Binding this site on the Hahella flagellar protein FlgN posed a problem of mixed chemistry: its helices presented aliphatic and aromatic side chains, which favor burial, beside charged ones, which need water or a polar partner. The binder was a nanobody. Structures and binding outcomes alike came from prediction, and none was measured.

Target sequence: MNTLEAQRCRLQEELALAEKELEELLRTPNPNKTMVNFYSDLLVRNRELIRMIDTHLSQSSHWITDRANSIAKLADGVA

Starting nanobody: DVQLVESGGGLVQPGGSLRLSCAASESLSEYSVMAWYRQGPGEQRELVAVISRPTFTSYADSVKGRFTISRDNAKNMVYLLMSNLRPEDTAVYYCNRGTRPPWGQGTQVTVSS

Co-folded model of the target and the binder:
């Protein structure tokens, strides 16, 4: 299933790993700021993408394929 | 359980370029974050670059605009393209999953005229 649901699952897995890594990183006395910012931005971005997917799936039927493709491109990091 | 093998290092002149490779023993689609670190003589290991998905990257200030991290999940590979190399880039370079051990053997990059 190379669907929007599959992309959502991957984003959720990345989010869960990033939450754990950020929590652990912040427990150190002098955490690397580049890494802290990276994980923080990843969390914000993945949560936003998941929200967009969930909104689309709650409203959508199969007839809105072009919108689904646009969301999937954003999830893959293609601008 | 996951083994990461760095390669592609060597001796290069200032201003030169190298591409480092990191081969993973398992599919990279199961890793959300990959990073390159380096350790110079007598120095602590430092973050160089980090990537999650193709255009979601970050770099240490010292390498911004000169280094590019990328990945090819079909080949289980992560890359570091280094351009405009300087003597201070001399280090052993390590590939890792996020921020923690185990570390591989690394690959030596030496920038010298």
């Amino acid at each position: 299933m190379n669907t929007l649901e599959a992309q959502r699952c991957r984003l959720q897995e990345e989010l869960a790993l990033a939450e754990k890594e950020l929590e652990e990183l912040l427990r150190t006395p002098n955490p690397n700021k580049t890494m802290v910012n990276f994980y923080s931005d990843l969390l914000v971005r993945n949560r936003e993408l998941i929200r967009m997917i969930d909104t689309h799936l709650s409203q959508s039927s199969h007839w809105i394929t072009d919108r689904a493709n646009s969301i999937a491109k954003l999830a893959d990091g293609v601008a | 359980d996951v083994q990461l093998v760095e390669s592609g290092g060597g001796l290069v002149q200032p201003g030169g370029s190298l591409r480092l490779s990191c081969a993973a023993s398992e599919s990279l689609s199961e890793y959300s974050v990959m990073a390159w670190y380096r350790q110079g003589p007598g120095e602590q290991r430092e973050l160089v670059a980090v990537i999650s998905r193709p255009t979601f990257t970050s770099y240490a200030d010292s390498v911004k605009g000169r280094f590019t991290i990328s990945r090819d999940n079909a080949k289980n590979m992560v890359y570091l393209l280094m351009s405009n190399l300087r003597p201070e880039d001399t280090a052993v370079y390590y590939c890792n999953r996020g921020t923690r051990p185990p570390w591989g053997q690394g690959t030596q990059v030496t920038v010298s005229s």

Numbering ran sequentially along each chain, without an antibody scheme. Initially, nanobody V33 in CDR1, framework L47, and V50, S52, F56 and S58 in CDR2 covered the surface around target M35 and F38. Nanobody R53 and R100 formed salt bridges with target E14 and E21, respectively.

In round 1, S32L in CDR1 with G98P and T99L in CDR3 made far better binding likely. Where serine had met only target E14, L32 also reached L17, A18 and L42. P98 settled against target M35, which glycine had only grazed, while position 99 moved from M35 to target E24 and L25. Added nonpolar burial plausibly outweighed the loss of the R100 bridge to target E21, although no edit was tested alone. All three were kept.

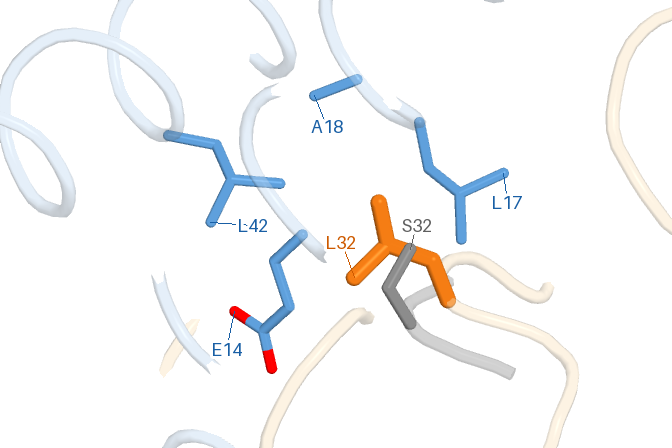
S32L with target E14, L17, A18 and L42 (old side chain gray, new orange, target blue). In every panel, a dashed line is a polar contact in that particular model; the text follows the consensus of the predictions, so the two can differ.

Round 2 set P54D in CDR2 and R100K against the best design so far, and the prediction was a tie. Unlike proline, D54 engaged the target, pairing with R45 but also approaching the like charge of E14. K100 preserved arginine's bridge to target E24, while R53 lost a hydrogen bond to target N46. Gains and costs may have cancelled, and the variant was set aside.

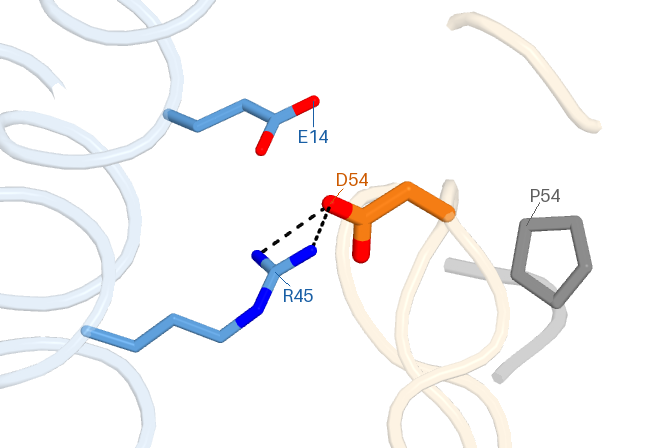
P54D with target E14 and R45, the old binder superposed on the new pose.

Following P54D and S58A in round 3, the nanobody was predicted to bind more strongly. D54 again lay between target R45 and E14, and A58 rested on target F38 as serine had. R53 gained a salt bridge to target E13 and lost its bond to N46, L99 reached target T28, and S52 left target F38. Alanine may suit an aromatic neighbor better than a hydroxyl does, but this variant also differed from the previous one in retaining R100. Both edits were carried forward.

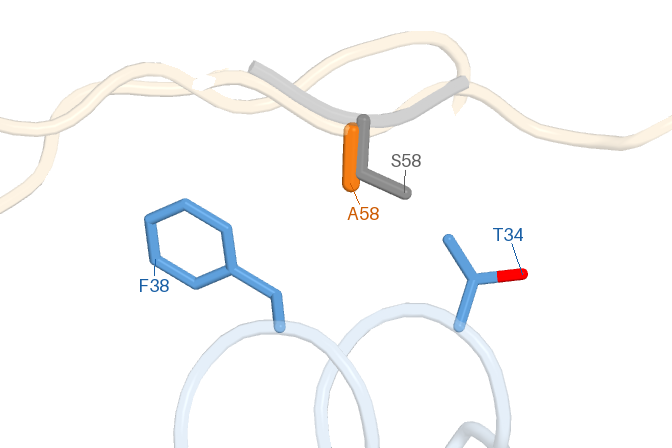
S58A with target T34 and F38.

Benchmarked against the best design so far, the round 4 variant, R53T, D54R and R100K, ranked lower for predicted binding. T53 offered a hydrogen bond to target E14 in place of salt bridges to E13 and E14. R54 gave up target R45 and approached the like charge of R10, and K100 this time failed to hold target E24. Poorer charge pairing was the likely cost.

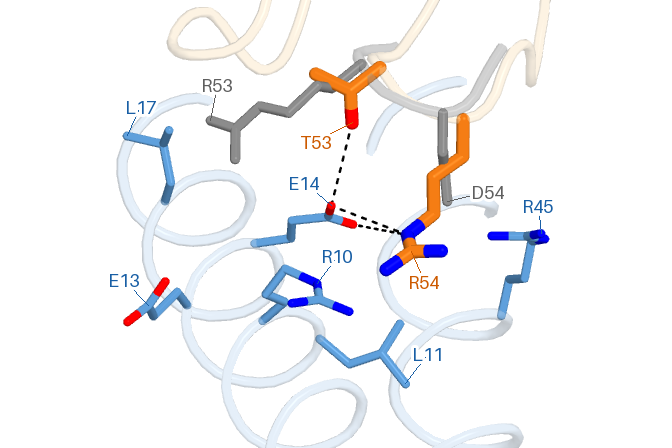
R53T and D54R with target R10, E13, E14 and R45.

With the CDR2 edits V50Q, S52W and T57F in place, the round 5 binder was predicted to fall far short of the best design so far. No reliable pose emerged. V50 had lain against target M35 and F38 and S52 against L42, while T57 had only brushed F38. A polar amide and bulky rings may have fitted this nonpolar patch badly.

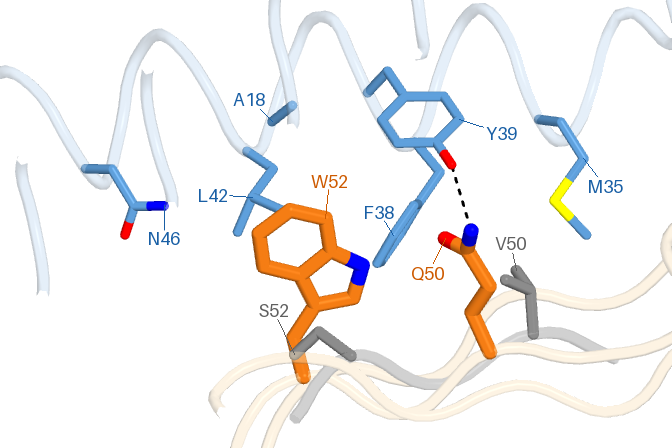
S52W and V50Q with target M35, F38, Y39 and L42.

In round 6, L32H, V50I and R53S were expected to leave binding comparable. H32 lost target A18 and L42 but reached E13, I50 kept only target F38, and S53 replaced arginine's salt bridges with hydrogen bonds to target E14. Compensation may have come from R100 pairing with target E21, P98 meeting target Y39, and D54 escaping the charge of target E14. The edits were not adopted.

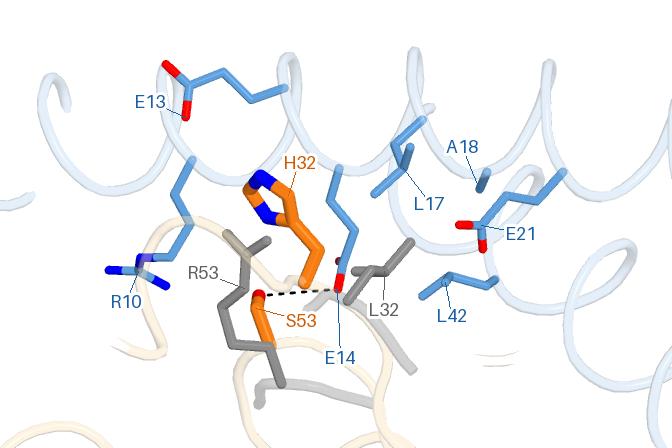
L32H and R53S with target E13, E14, L17, A18 and L42.

Round 7 compared V33T and the CDR2 edit T55G with the best design so far, and the computed advantage went to the variant. Valine had packed against target F38 and Y39. Threonine, similar in shape, kept F38 and hydrogen-bonded to target E21 and Y39, apparently suiting the boundary between nonpolar and polar surface. L32 gained target E21, and S52 regained target F38. Position 55 made no lasting contact either way, though glycine could have eased the loop's conformation. Both edits were kept.

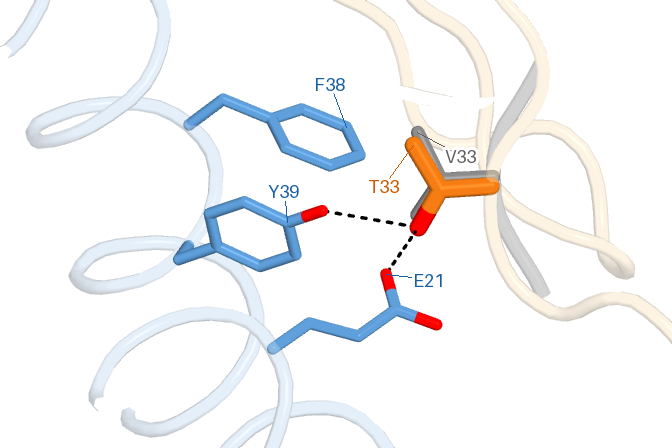
V33T with target E21, F38 and Y39.

After T33Q and F56L in round 8, modelled binding was far weaker. The longer Q33 bonded to target E14 instead of E21 and Y39, and neighboring L32 lost target E14, A18 and E21. L56 retained target F38, D41 and L42 but fell short of R45, which the ring had reached. Either disturbance could have contributed.

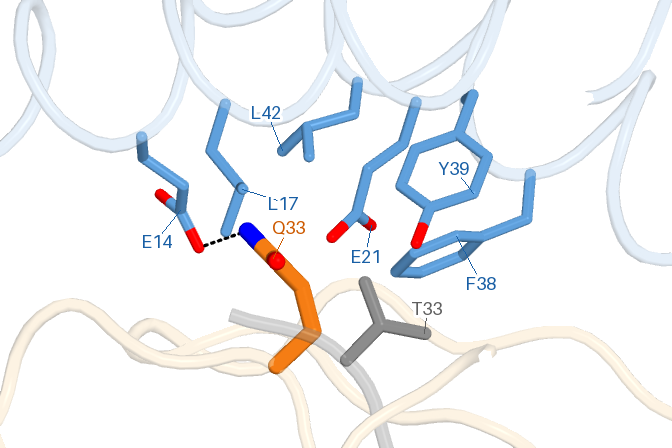
T33Q with target E14, E21, F38, Y39 and L42.

The round 9 variant, T33R, S52V and F56K, ranked far below the best design so far in predicted binding. It could not be placed with confidence, so its contacts were unknown. All three original residues had touched target F38, and bringing long, charged side chains to that hydrophobic center was probably costly.

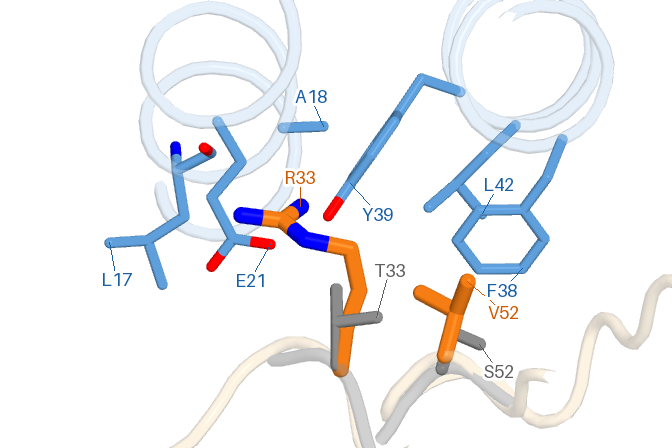
T33R and S52V superposed on the earlier pose, with target E21, F38, Y39 and L42.

Carrying T57Q and L99M, the round 10 binder appeared in the prediction to match the best design so far. Position 57 still only skimmed target F38. M99 kept target E24 and L25 and exchanged T28 for E21, suggesting that either nonpolar side chain could serve. Neither edit was retained.

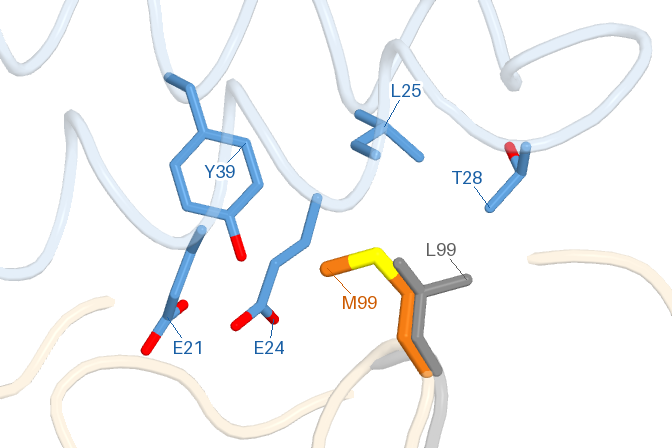
L99M with target E21, E24, L25 and T28.

In round 11, F56M and A58P were expected to make binding far poorer, and gave no dependable pose. F56 had spanned target F38, D41, L42 and R45, with A58 also on F38. Methionine lacks a flat ring and proline constrains the backbone, so either might have undone this part of the CDR2 interface.

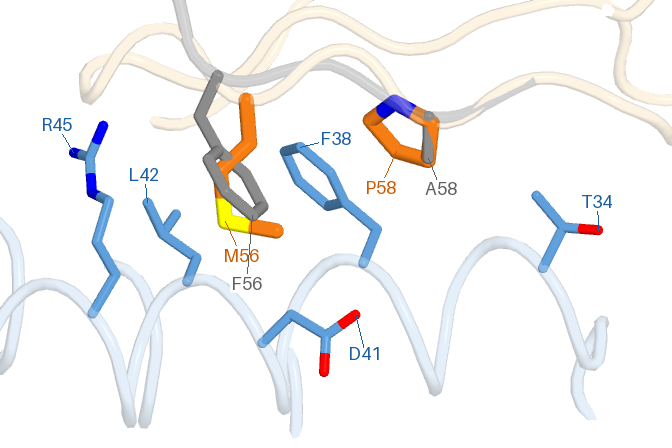
F56M and A58P superposed on the earlier pose, with target F38, D41, L42 and R45.

Round 12 matched T33A, R53K and F56Y against the best design so far, which held the predicted advantage. A33 lost the hydrogen bonds to target E21 and Y39. K53, despite its charge, bridged to neither target E13 nor E14. Y56 preserved the ring's contacts and added a hydrogen bond to target D41, seemingly too little to offset the losses.

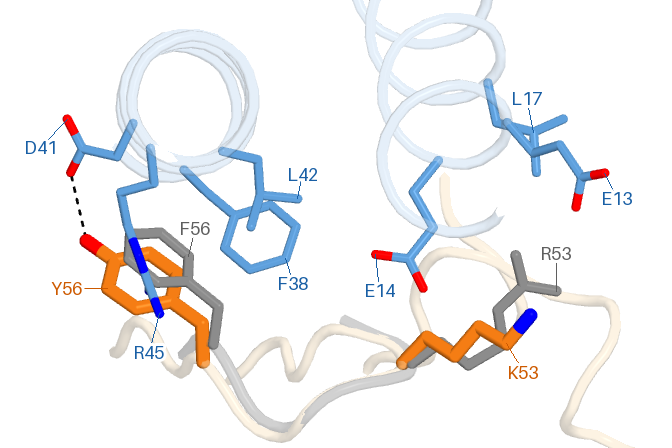
F56Y and R53K with target E13, E14, F38, D41 and R45.

Following Y59N in CDR2 and P98I in round 13, the nanobody was predicted to bind much more weakly. Its pose shifted: I98 met target L17, whereas proline had met M35, and N59 made a backbone hydrogen bond with target N32, whereas tyrosine had grazed T34. The shift may explain why L32, R53 and L99 lost target E21, E13 and E24, respectively.

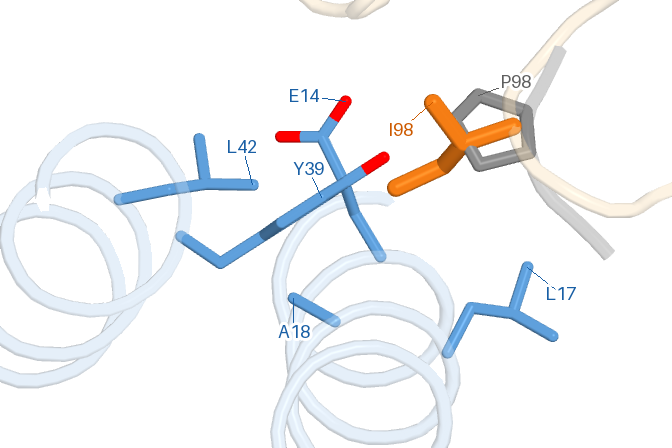
P98I with target L17, A18 and Y39, the old binder superposed on the new pose.

Against the best design so far, the round 14 variant, I51M and R53I in CDR2, ranked far lower for computed binding. Position 51 remained marginal to target F38. I53 touched target E14 and made a backbone hydrogen bond there, but formed no salt bridges, and S52 lost target F38 and L42. Because serine at 53 had been tolerated in round 6, lost charge alone did not explain the drop.

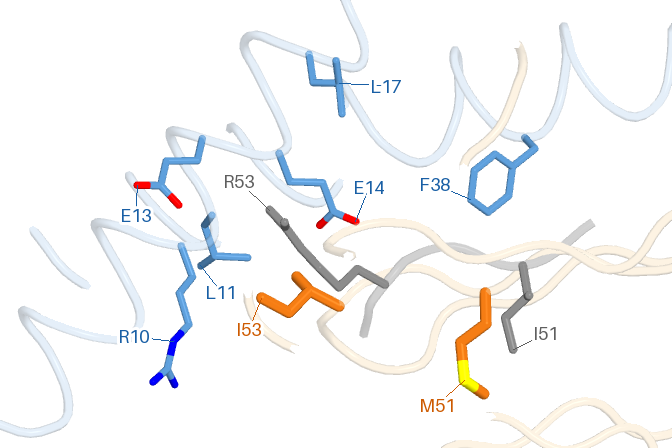
R53I and I51M with target E13, E14 and F38.

With L32V and R100T, the round 15 binder was predicted to trail the best design so far by a wide margin. The shorter V32 kept most of leucine's contacts but missed target L42, and T100 gave up the salt bridge to target E24. Reach may have mattered at both positions.

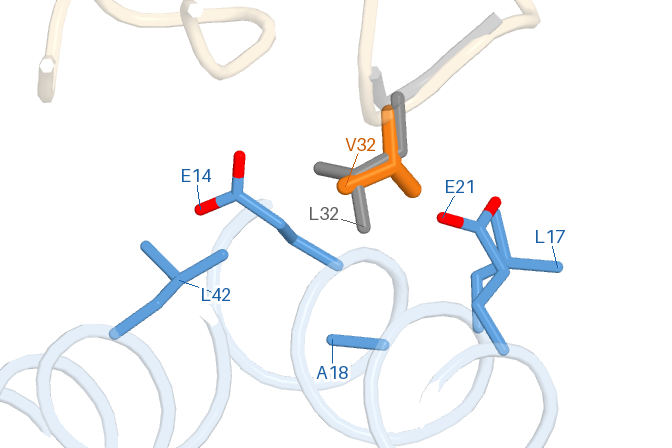
L32V with target E14, L17, A18, E21 and L42.

In round 16, T33N and R100E made far poorer binding likely. N33 stayed on target F38 without threonine's hydrogen bonds, and E100 lost target E24, as might be expected of like charges. L32 also withdrew from target A18 and E21, and R53 from its bridge to target E13.

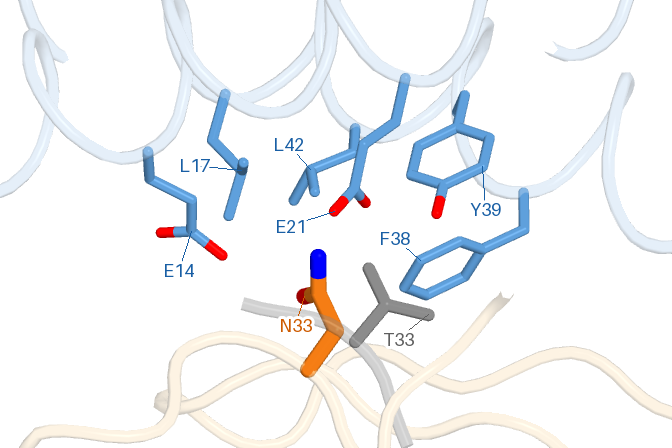
T33N with target E21, F38 and Y39.

The best design overall came from round 7 and carried S32L, V33T, P54D, T55G, S58A, G98P and T99L. Its interface was modelled with confidence, and its predicted binding was far better than that of the start.

Final sequence: DVQLVESGGGLVQPGGSLRLSCAASESLSEYLTMAWYRQGPGEQRELVAVISRDGFTAYADSVKGRFTISRDNAKNMVYLLMSNLRPEDTAVYYCNRPLRPPWGQGTQVTVSS

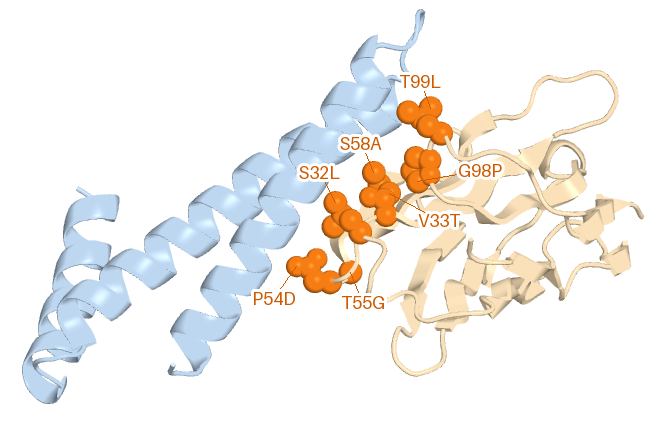
The final complex, with the target pale blue, the binder pale orange and side chains differing from the start as orange spheres.

Overall, the predictions favored a close nonpolar fit bordered by polar partners. Nanobody L47, V50, A58 and P98, with a small S52 and an aromatic F56, covered the surface around target M35, F38 and L42. Leucine at 32 reached from target L17 to L42, and leucine or methionine at 99 covered target L25. Threonine at 33 bonded to target E21 and Y39. Arginines at 53 and 100 paired with target E13, E14 and E24, and D54 with target R45, although H32, S53 and K100 each appeared in a variant that tied.

The predictions disfavored combinations that replaced T33, removed the ring at 56, brought bulky or charged groups near target F38, replaced P98 with isoleucine, or took the positive charge from position 100. Because edits came in groups, each of these single-position preferences remained an inference.